Side-chain swaps in an antibody Fv against a BolA family protein

The starting design is an antibody Fv directed at a BolA family transcriptional regulator.

Starting design: VH: QVQLQESGPGLVKPSETLSLTCTVSGGSINLSGYDYGWIRQPPGKGLEWIGSIYSGGRTDYNPSLKSRVTISVDTSKNQFSLKMNSMTAADTAVYYCARTPNPFAGNPPPDSDYGGAYWGQGTLVTVSS VL: QSALTQPPSVSGAPGQRVAISCTGSSAHISPTNLVHWYQQLPRTAPKLLIYGDEERPSGVPDRFSGSQSGTSASLVITGLQPEDEADYFCQSDDTAIRLRVFGTGTKVTVL

Target: MVQPAAVEAAIQRAIPDAVVTVEDLTGGGDHLQVSVTSSAFSGLSRIRQHQMVYAALQQELASEAIHALALNTTVPADQPTD

Predicted complex (target, then binder):
């Protein structure tokens, strides 16, 4: 079980400009939907964007504090093209 | 290069338990980087995921099979295994073991070819009386 | 009743372009549920061709490309070669519930 604020903080520690939204899908604190917006995703494939967030949450995923994670990554609206 | 090889009986009687073993060679089982799983393919049909074992020895199973499936790992033998109870003729299939990249891994895939995803050759299991 | 549906077969002459669709619901294909593709050559095990929507692993020719939009994904083969004759399966990882689902499979025939 993990607190949404702790998830946001962990992501922002690794991706400093990230705007993070965390939703607890079941109320149990371990099935999360996470949306992350960052310019650091620019030029990366979607799977590479997801991998950056997974790296930031590696401890929570490895310990099963997060059991299931639905992840959405986006680039801020005025991003350059690739 | 990592290789996976299935072993076990090719013939199982109805209601009996299937036991298959996958032996990994050319590298060690690495549950932190990869998921190790079983997939089956009935003759002339598509692929069906059975289940996987991953970091911490945790398992996920296809909900349609979960009540009768167990996947385990023995790192000292560099093997992982499938048990499937209550076999029926509908379970006749080619059974594959596979290693796939952990979808939650944050590092780039460690192997260069095919993302480090390797499957065994498959073993046909026939359920017949 | 498969959660991911593919056409049973497609065909093309050498050098042509073929496309294979994979359709599902938002539970199986979405911005959060990325699609992978496998190639299964005759009498061999499947091998990973595309992972995470569009990424090609090392060793896969760039004539193979993947994309997804809405509840659909597509594998495109340009410059079709005789060695591309195989079965192709899409696969999704519903990471919210840790479910893995394969598509119904598509046989590609090279004429």
């Amino acid at each position: 079980m993990v607190q949404p604020a702790a998830v946001e903080a962990a992501i922002q520690r690794a991706i400093p400009d990230a705007v993070v939204t965390v939703e607890d899908l079941t109320g149990g604190g371990d099935h999360l939907q996470v949306s992350v917006t960052s310019s650091a995703f620019s030029g990366l494939s979607r799977i590479r964007q997801h991998q950056m967030v997974y790296a930031a949450l590696q401890q929570e995923l490895a310990s099963e504090a997060i059991h299931a994670l639905a992840l959405n990554t986006t680039v801020p609206a005025d991003q350059p093209t690739d | 290069q990592v290789q996976l090889q299935e072993s076990g009986p090719g013939l199982v009687k109805p209601s009996e338990t299937l036991s298959l073993t996958c032996t990994v060679s050319g590298g060690s089982i690495n549950l932190s980087g990869y998921d190790y799983g079983w997939i089956r393919q009935p003759p002339g049909k598509g692929l069906e995921w059975i289940g996987s074992i991953y970091s911490g020895g945790r398992t996920d199973y296809n909900p349609s099979l979960k009540s009768r499936v167990t996947i385990s790992v023995d790192t000292s033998k560099n093997q992982f295994s499938l048990k499937m109870n209550s076999m029926t003729a509908a379970d006749t299939a080619v059974y594959y073991c596979a290693r796939t990249p952990n979808p939650f891994a944050g590092n780039p895939p460690p192997d260069s070819d095919y993302g480090g995803a390797y499957w065994g050759q498959g073993t046909l299991v026939t359920v017949s009386s | 009743q498969s959660a991911l549906t593919q056409p049973p077969s497609v065909s093309g002459a050498p050098g042509q372009r073929v496309a294979i669709s994979c359709t599902g619901s938002s539970a199986h294909i979405s911005p959060t549920n990325l699609v992978h593709w496998y190639q299964q050559l005759p009498r061999t095990a499947p091998k990973l061709l595309i992972y995470g929507d569009e990424e090609r692993p090392s060793g896969v020719p760039d004539r193979f490309s993947g994309s997804q939009s809405g509840t659909s994904a597509s594998l495109v083969i340009t410059g079709l070669q005789p060695e591309d004759e195989a079965d192709y399966f899409c696969q999704s990882d519903d990471t919210a519930i840790r479910l893995r689902v394969f598509g119904t499979g598509t046989k590609v025939t090279v004429l």

Every structure and outcome here is computed, so the verdicts describe predicted interface quality and rest on no experiment. Numbering runs sequentially along each chain, not by an antibody scheme. Antibody residues are marked VH or VL, and all others belong to the target.

VL makes most of the initial contacts. On a helical part of the target, VL Leu34 rests against Arg46, Ile47 and His50, while VL Asp53 and VL Glu55 form salt bridges with Arg46 and Arg48, respectively. Along a target strand, VL Thr95 makes a backbone-to-backbone hydrogen bond with Leu69, and VL Thr32 covers Ala70 through Asn72. VL Arg98 leans on His67 in the adjoining loop. VH Phe104 meets the target's Tyr54 and Leu61, and VH Arg58 pairs with Glu64. Each design below is made from, and compared with, the best so far, called the parent.

1. Swapping VL glycine 52 to arginine and VL aspartate 53 to glutamate is predicted to be damaging. In the parent, VL Gly52 grazes Ile47 and VL Asp53 pairs with Arg46, but the variant cannot be placed reliably on the target. A bulky positive side chain may be unwelcome near Arg46, although the longer acid could also be responsible.

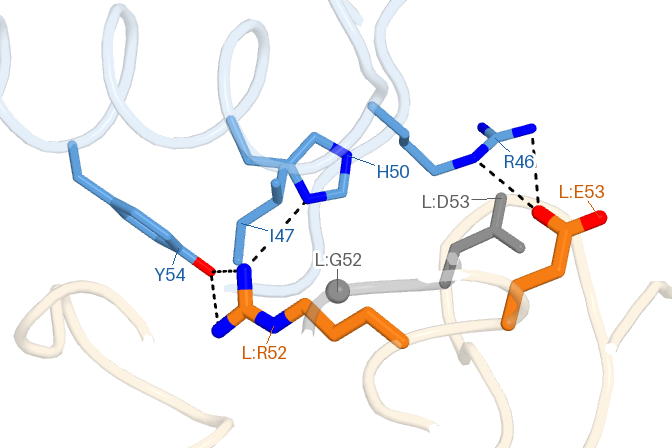
VL glycine 52 to arginine and aspartate 53 to glutamate near target Arg46, Ile47, His50 and Tyr54, with old side chains gray, new ones orange and target residues blue. Throughout, dashed lines are the polar contacts of just the one model drawn; the description keeps to bonds found in a majority of the models.

2. VL arginine 98 to lysine is predicted to be damaging. Lysine keeps the charge and the contact with His67 and adds a hydrogen bond to that residue's backbone, while VH Pro110 comes against Arg48. These apparent gains do not explain the result, and the parent keeps its arginine.

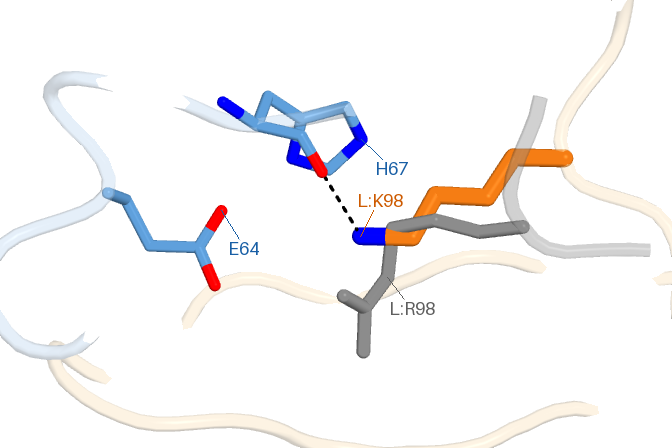
VL arginine 98 to lysine, with target Glu64 and His67.

3. Changing VH aspartate 60 to proline together with VL leucine 34 to lysine is predicted to be severely damaging. VH Asp60 only brushes His67, whereas VL Leu34 sits against Arg46, Ile47 and His50, and no dependable pose emerges once they are replaced. Lysine plausibly brings an unfavorable charge beside Arg46, and proline may distort its loop, but the effects cannot be separated.

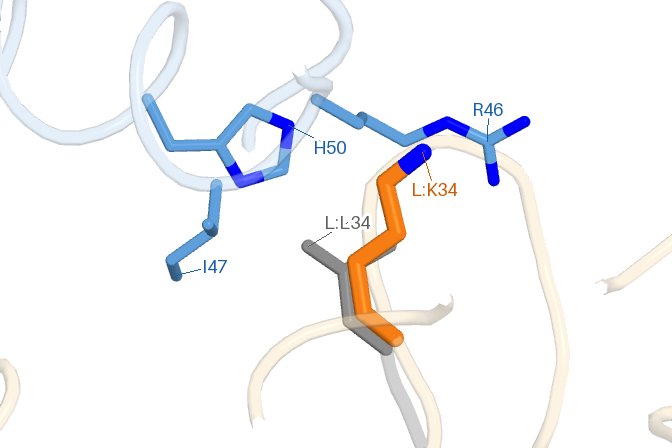
VL leucine 34 to lysine, with the variant laid onto the parent's pose beside target Arg46, Ile47 and His50.

4. This design changes VL leucine 34 to aspartate and VL threonine 95 to serine, a pair predicted to be damaging. Its position on the target is uncertain, so the fate of the leucine's helix contacts and the threonine's hydrogen bonding to Leu69 is unknown. Aspartate might seem a natural partner for Arg46, but it gives up the nonpolar surface that suits Ile47. The serine may contribute too.

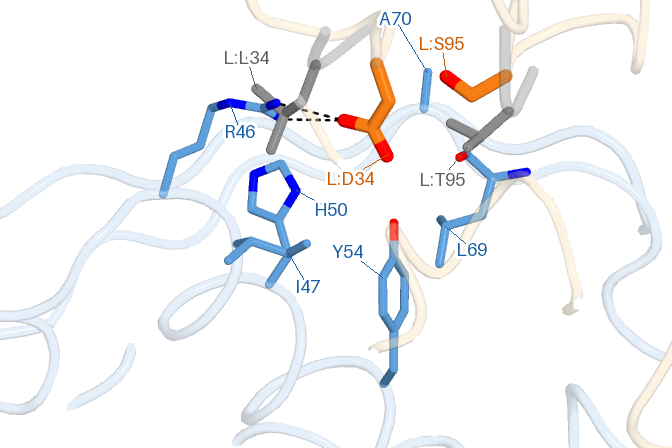
VL leucine 34 to aspartate and threonine 95 to serine, with target Arg46, Ile47, His50, Tyr54, Leu69 and Ala70.

5. Swapping VH aspartate 60 to asparagine and VH proline 103 to isoleucine is predicted to be advantageous. VH Asn60 loses the aspartate's faint contact with His67, and VH Ile103 skims the target's Tyr54 just as proline does, so these contacts do not explain the gain. Removing a charge or freeing the backbone next to VH Phe104 might help indirectly. Both swaps carry forward into the new parent, where VH Phe104 also reaches Ala68 and Leu69.

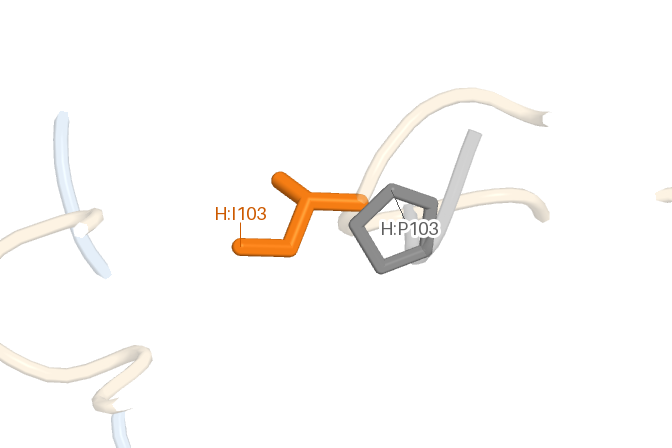
VH proline 103 to isoleucine, with no target residue close enough to be drawn.

6. Together, VH asparagine 60 to tyrosine and VH phenylalanine 104 to glutamine are predicted to be damaging. The tyrosine finds a new hydrogen bond to His31, and the glutamine bonds to the backbone of Leu69, but the phenyl ring's packing against the target's Tyr54, Leu61, Ala68 and Leu69 disappears. VH Tyr54 also loses its hydrogen bond to Glu64, and VH Arg58 trades packing against Glu64 for contact with His67. The new polar contacts seem unable to repay these losses.

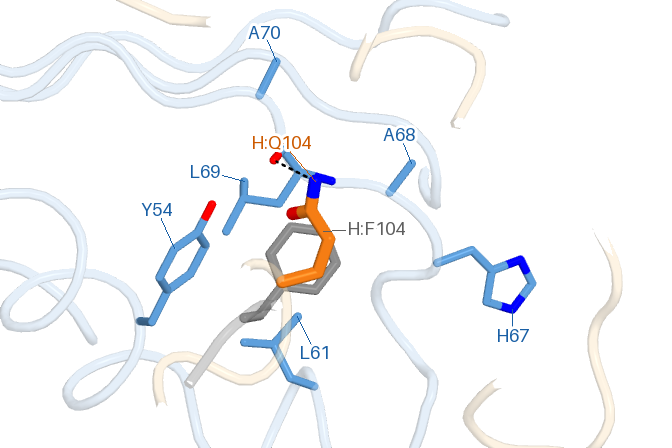
VH phenylalanine 104 to glutamine among target Tyr54, Leu61 and His67 through Ala70.

7. On its own, VH phenylalanine 104 to glutamine is predicted to be damaging. Glutamine makes only glancing contact with the target's Tyr54 and Leu69, and the same rearrangement around Glu64 and His67 recurs. This swap is therefore enough to do harm, probably because a flexible polar side chain cannot cover a largely hydrophobic patch as a ring does.

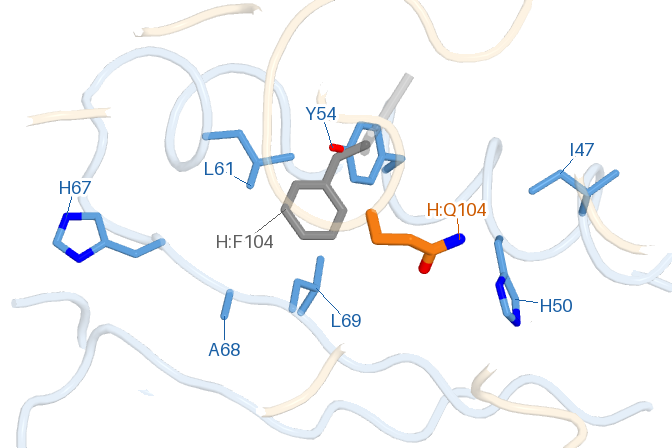
VH phenylalanine 104 to glutamine as a single swap, with target residues including Tyr54, Leu61, Ala68 and Leu69.

8. The swap of VL arginine 98 to methionine is predicted to be damaging. In the current parent, arginine donates a hydrogen bond to the backbone of His67, whereas methionine merely brushes His67 and Ala68. VH Tyr54 again lets go of Glu64. Since lysine makes such a backbone bond in design 2 and still falls short, the preference may be for arginine's particular reach and flat guanidinium group.

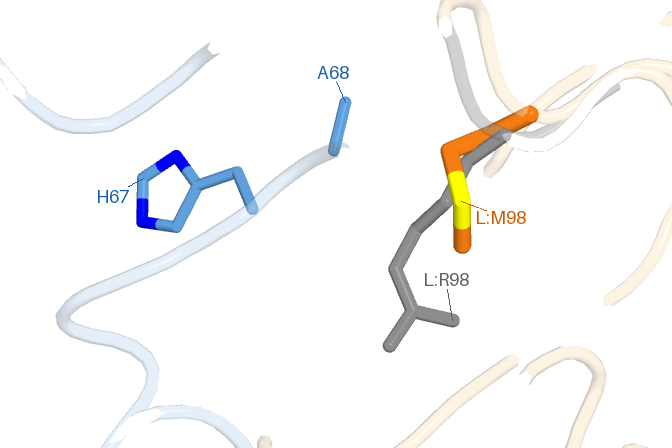
VL arginine 98 to methionine beside target His67 and Ala68.

9. Changing VL glutamate 55 to tryptophan is predicted to be severely damaging. Glutamate hydrogen-bonds to Ser45, lies against Ser45 and Ile47, and forms a salt bridge with Arg48. With tryptophan, the model settles on no trustworthy arrangement. An acid suits this positively charged start of a helix, so lost charge pairing and added bulk are both likely causes.

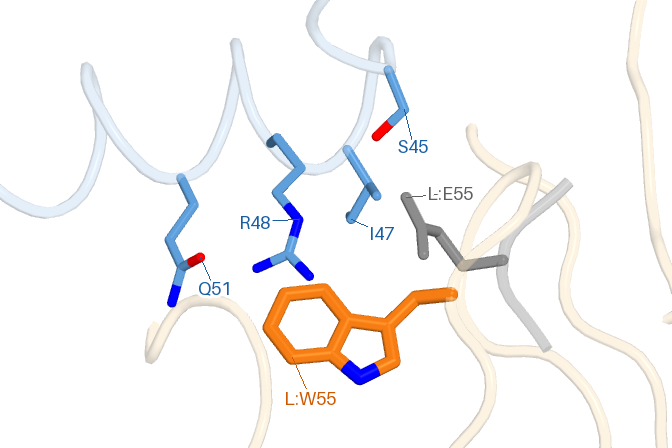
VL glutamate 55 to tryptophan, with target Ser45, Ile47, Arg48 and Gln51.

10. VL leucine 34 to isoleucine is predicted to be damaging. Where leucine spans Arg46, Ile47 and His50, isoleucine retains only Ile47. Arg46 instead bonds to the backbones of VL Pro31 and VL Asn33 and regains its salt bridge with VL Asp53, without rescuing the design. Isoleucine is similarly hydrophobic but branches closer to the backbone, which suggests that shape matters here.

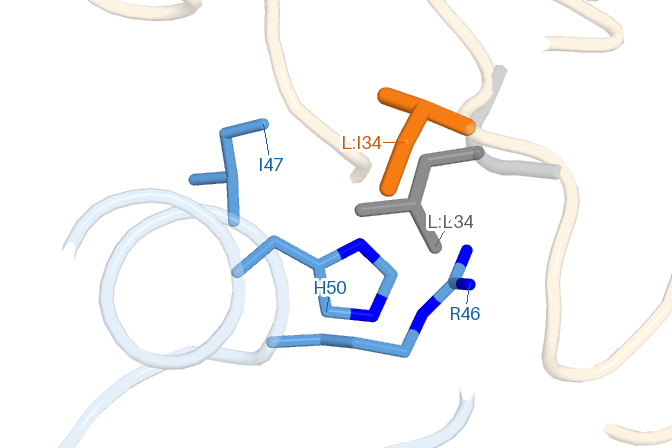
VL leucine 34 to isoleucine beside target Arg46, Ile47 and His50.

11. A design combining VH asparagine 60 to tyrosine with VH serine 112 to aspartate is predicted to be damaging. Neither position holds a lasting contact with the target before or after, so the contacts offer no explanation, and neither swap can be singled out.

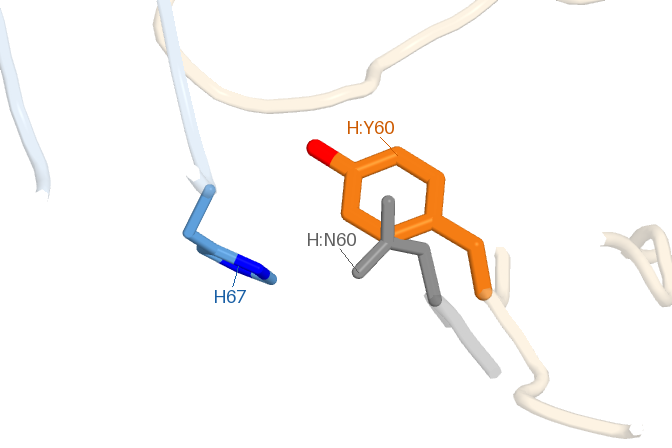
VH asparagine 60 to tyrosine, with target His67.

12. Swapping VL threonine 95 to tyrosine is predicted to be damaging. Threonine hydrogen-bonds to the backbone of Leu69, while tyrosine loses that pairing and only skims the target's Tyr54, Ala68 and Leu69. Even a backbone bond can depend on the side chain, and the large ring may keep this loop from lining up with the strand.

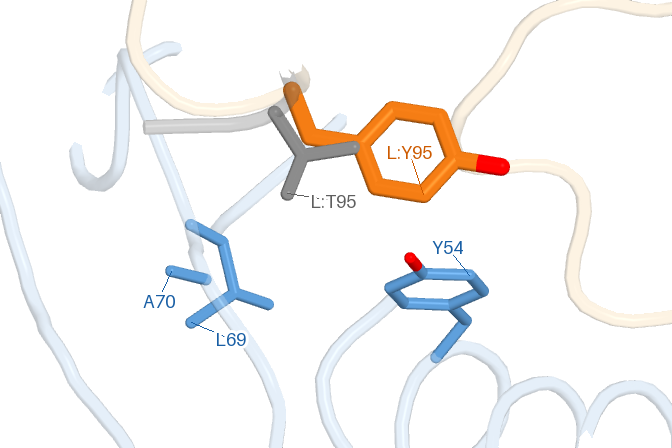
VL threonine 95 to tyrosine near target Tyr54, Leu69 and Ala70.

13. Here the swap is VH proline 109 to glutamate, and it is predicted to be damaging. Neither residue consistently meets the target, and the added packing of VL Glu55 against Arg48 does not account for the decline. Proline may help hold the shape of CDR-H3, the loop that carries VH Phe104.

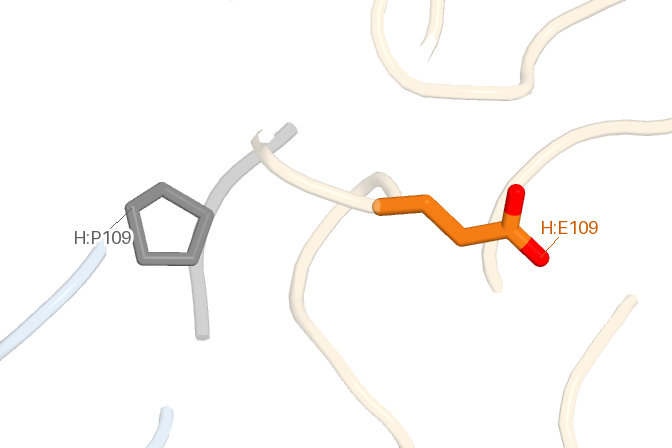
VH proline 109 to glutamate, with the parent laid onto the new pose and no target residue near enough to be drawn.

14. Pairing VH isoleucine 103 to valine with VL glycine 52 to phenylalanine is predicted to be damaging. Both positions go from marginal contact to close packing, valine against the target's Tyr54 and phenylalanine against Arg46, Ile47 and His50. However, the pose shifts: VH Phe104 loses Leu61, VL Leu34 loses Arg46, and VH Tyr54 loses its bond to Glu64. The new ring may displace established contacts, though its effect is not isolated from the valine's.

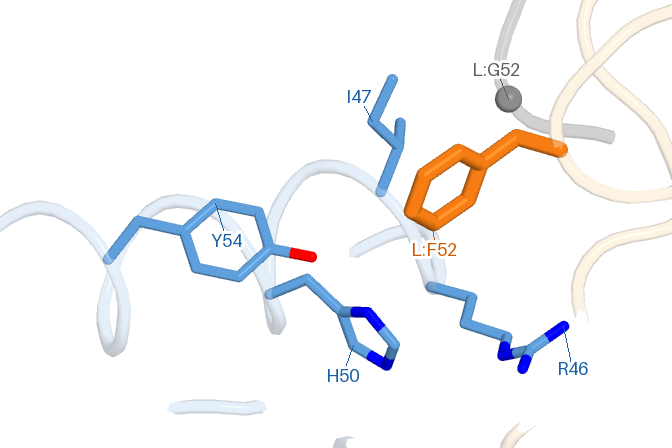
VL glycine 52 to phenylalanine, with target Arg46, Ile47, His50 and Tyr54.

15. VH phenylalanine 104 to tyrosine is predicted to be advantageous. The ring keeps its contacts with the target's Tyr54, Leu61, Ala68 and Leu69, and the residue adds a hydrogen bond to the backbone of Leu69, presumably through its hydroxyl. Nearby, VL Thr32 trades contact with Asn72 for a bond to the backbone of Leu71, and VL Thr95 keeps only its backbone-to-backbone bond with Leu69. Unlike glutamine, tyrosine offers a polar group without giving up aromatic packing, which likely explains the gain. The swap is kept.

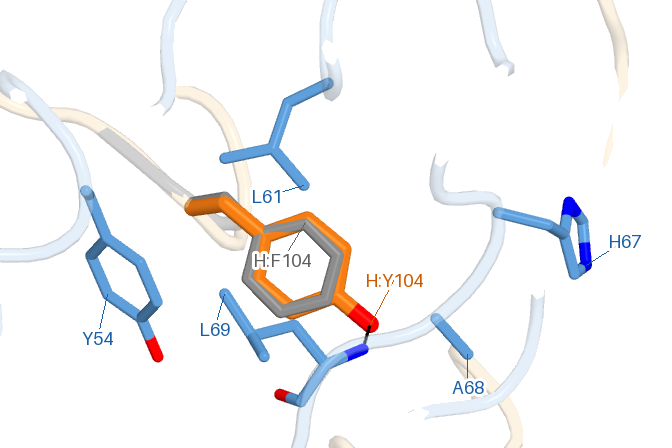
VH phenylalanine 104 to tyrosine among target Tyr54, Leu61, His67, Ala68 and Leu69.

Design 15 is the best overall, carrying VH aspartate 60 to asparagine, VH proline 103 to isoleucine and VH phenylalanine 104 to tyrosine, with VL unchanged. It is predicted to be far better than the starting design, and its interface is modelled with moderate confidence.

Final design: VH: QVQLQESGPGLVKPSETLSLTCTVSGGSINLSGYDYGWIRQPPGKGLEWIGSIYSGGRTNYNPSLKSRVTISVDTSKNQFSLKMNSMTAADTAVYYCARTPNIYAGNPPPDSDYGGAYWGQGTLVTVSS VL: QSALTQPPSVSGAPGQRVAISCTGSSAHISPTNLVHWYQQLPRTAPKLLIYGDEERPSGVPDRFSGSQSGTSASLVITGLQPEDEADYFCQSDDTAIRLRVFGTGTKVTVL

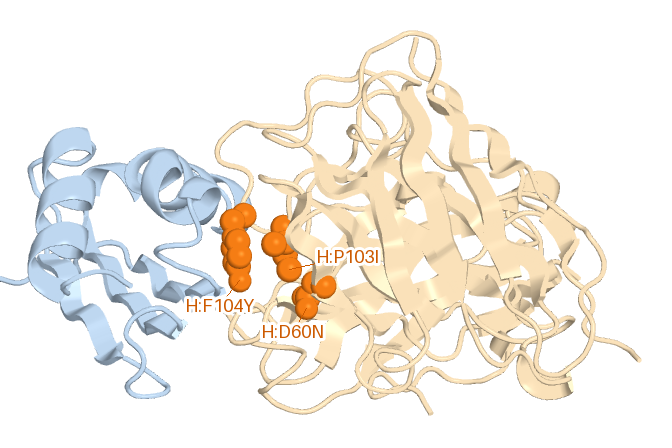
The whole final complex, with the target pale blue, the antibody pale orange and the side chains that differ from the start as orange spheres.

Against this target, the predictions favor an aromatic side chain at VH 104 to cover Tyr54, Leu61, Ala68 and Leu69, with tyrosine the best of those tried. At the helix bearing Arg46 and Arg48, they favor leucine at VL 34 and glutamate at VL 55. Near the strand, they favor a compact threonine at VL 95 and arginine at VL 98. VL Thr32 on the strand, and VH Tyr54 and VH Arg58 at Glu64, also support the modelled interface, although no swap tests them. Asparagine at VH 60 and isoleucine at VH 103 are supported only as a pair.

The predictions disfavor losing the ring at VH 104, placing large aromatics at VL 55 or VL 95, and putting glutamate in place of VH Pro109. Charge at VL 34 and bulk at VL 52 also look unfavorable, though that evidence comes from paired swaps. Even close substitutes fall short at VL 34 and VL 98, and a new contact appears most useful when it leaves the existing packing largely intact.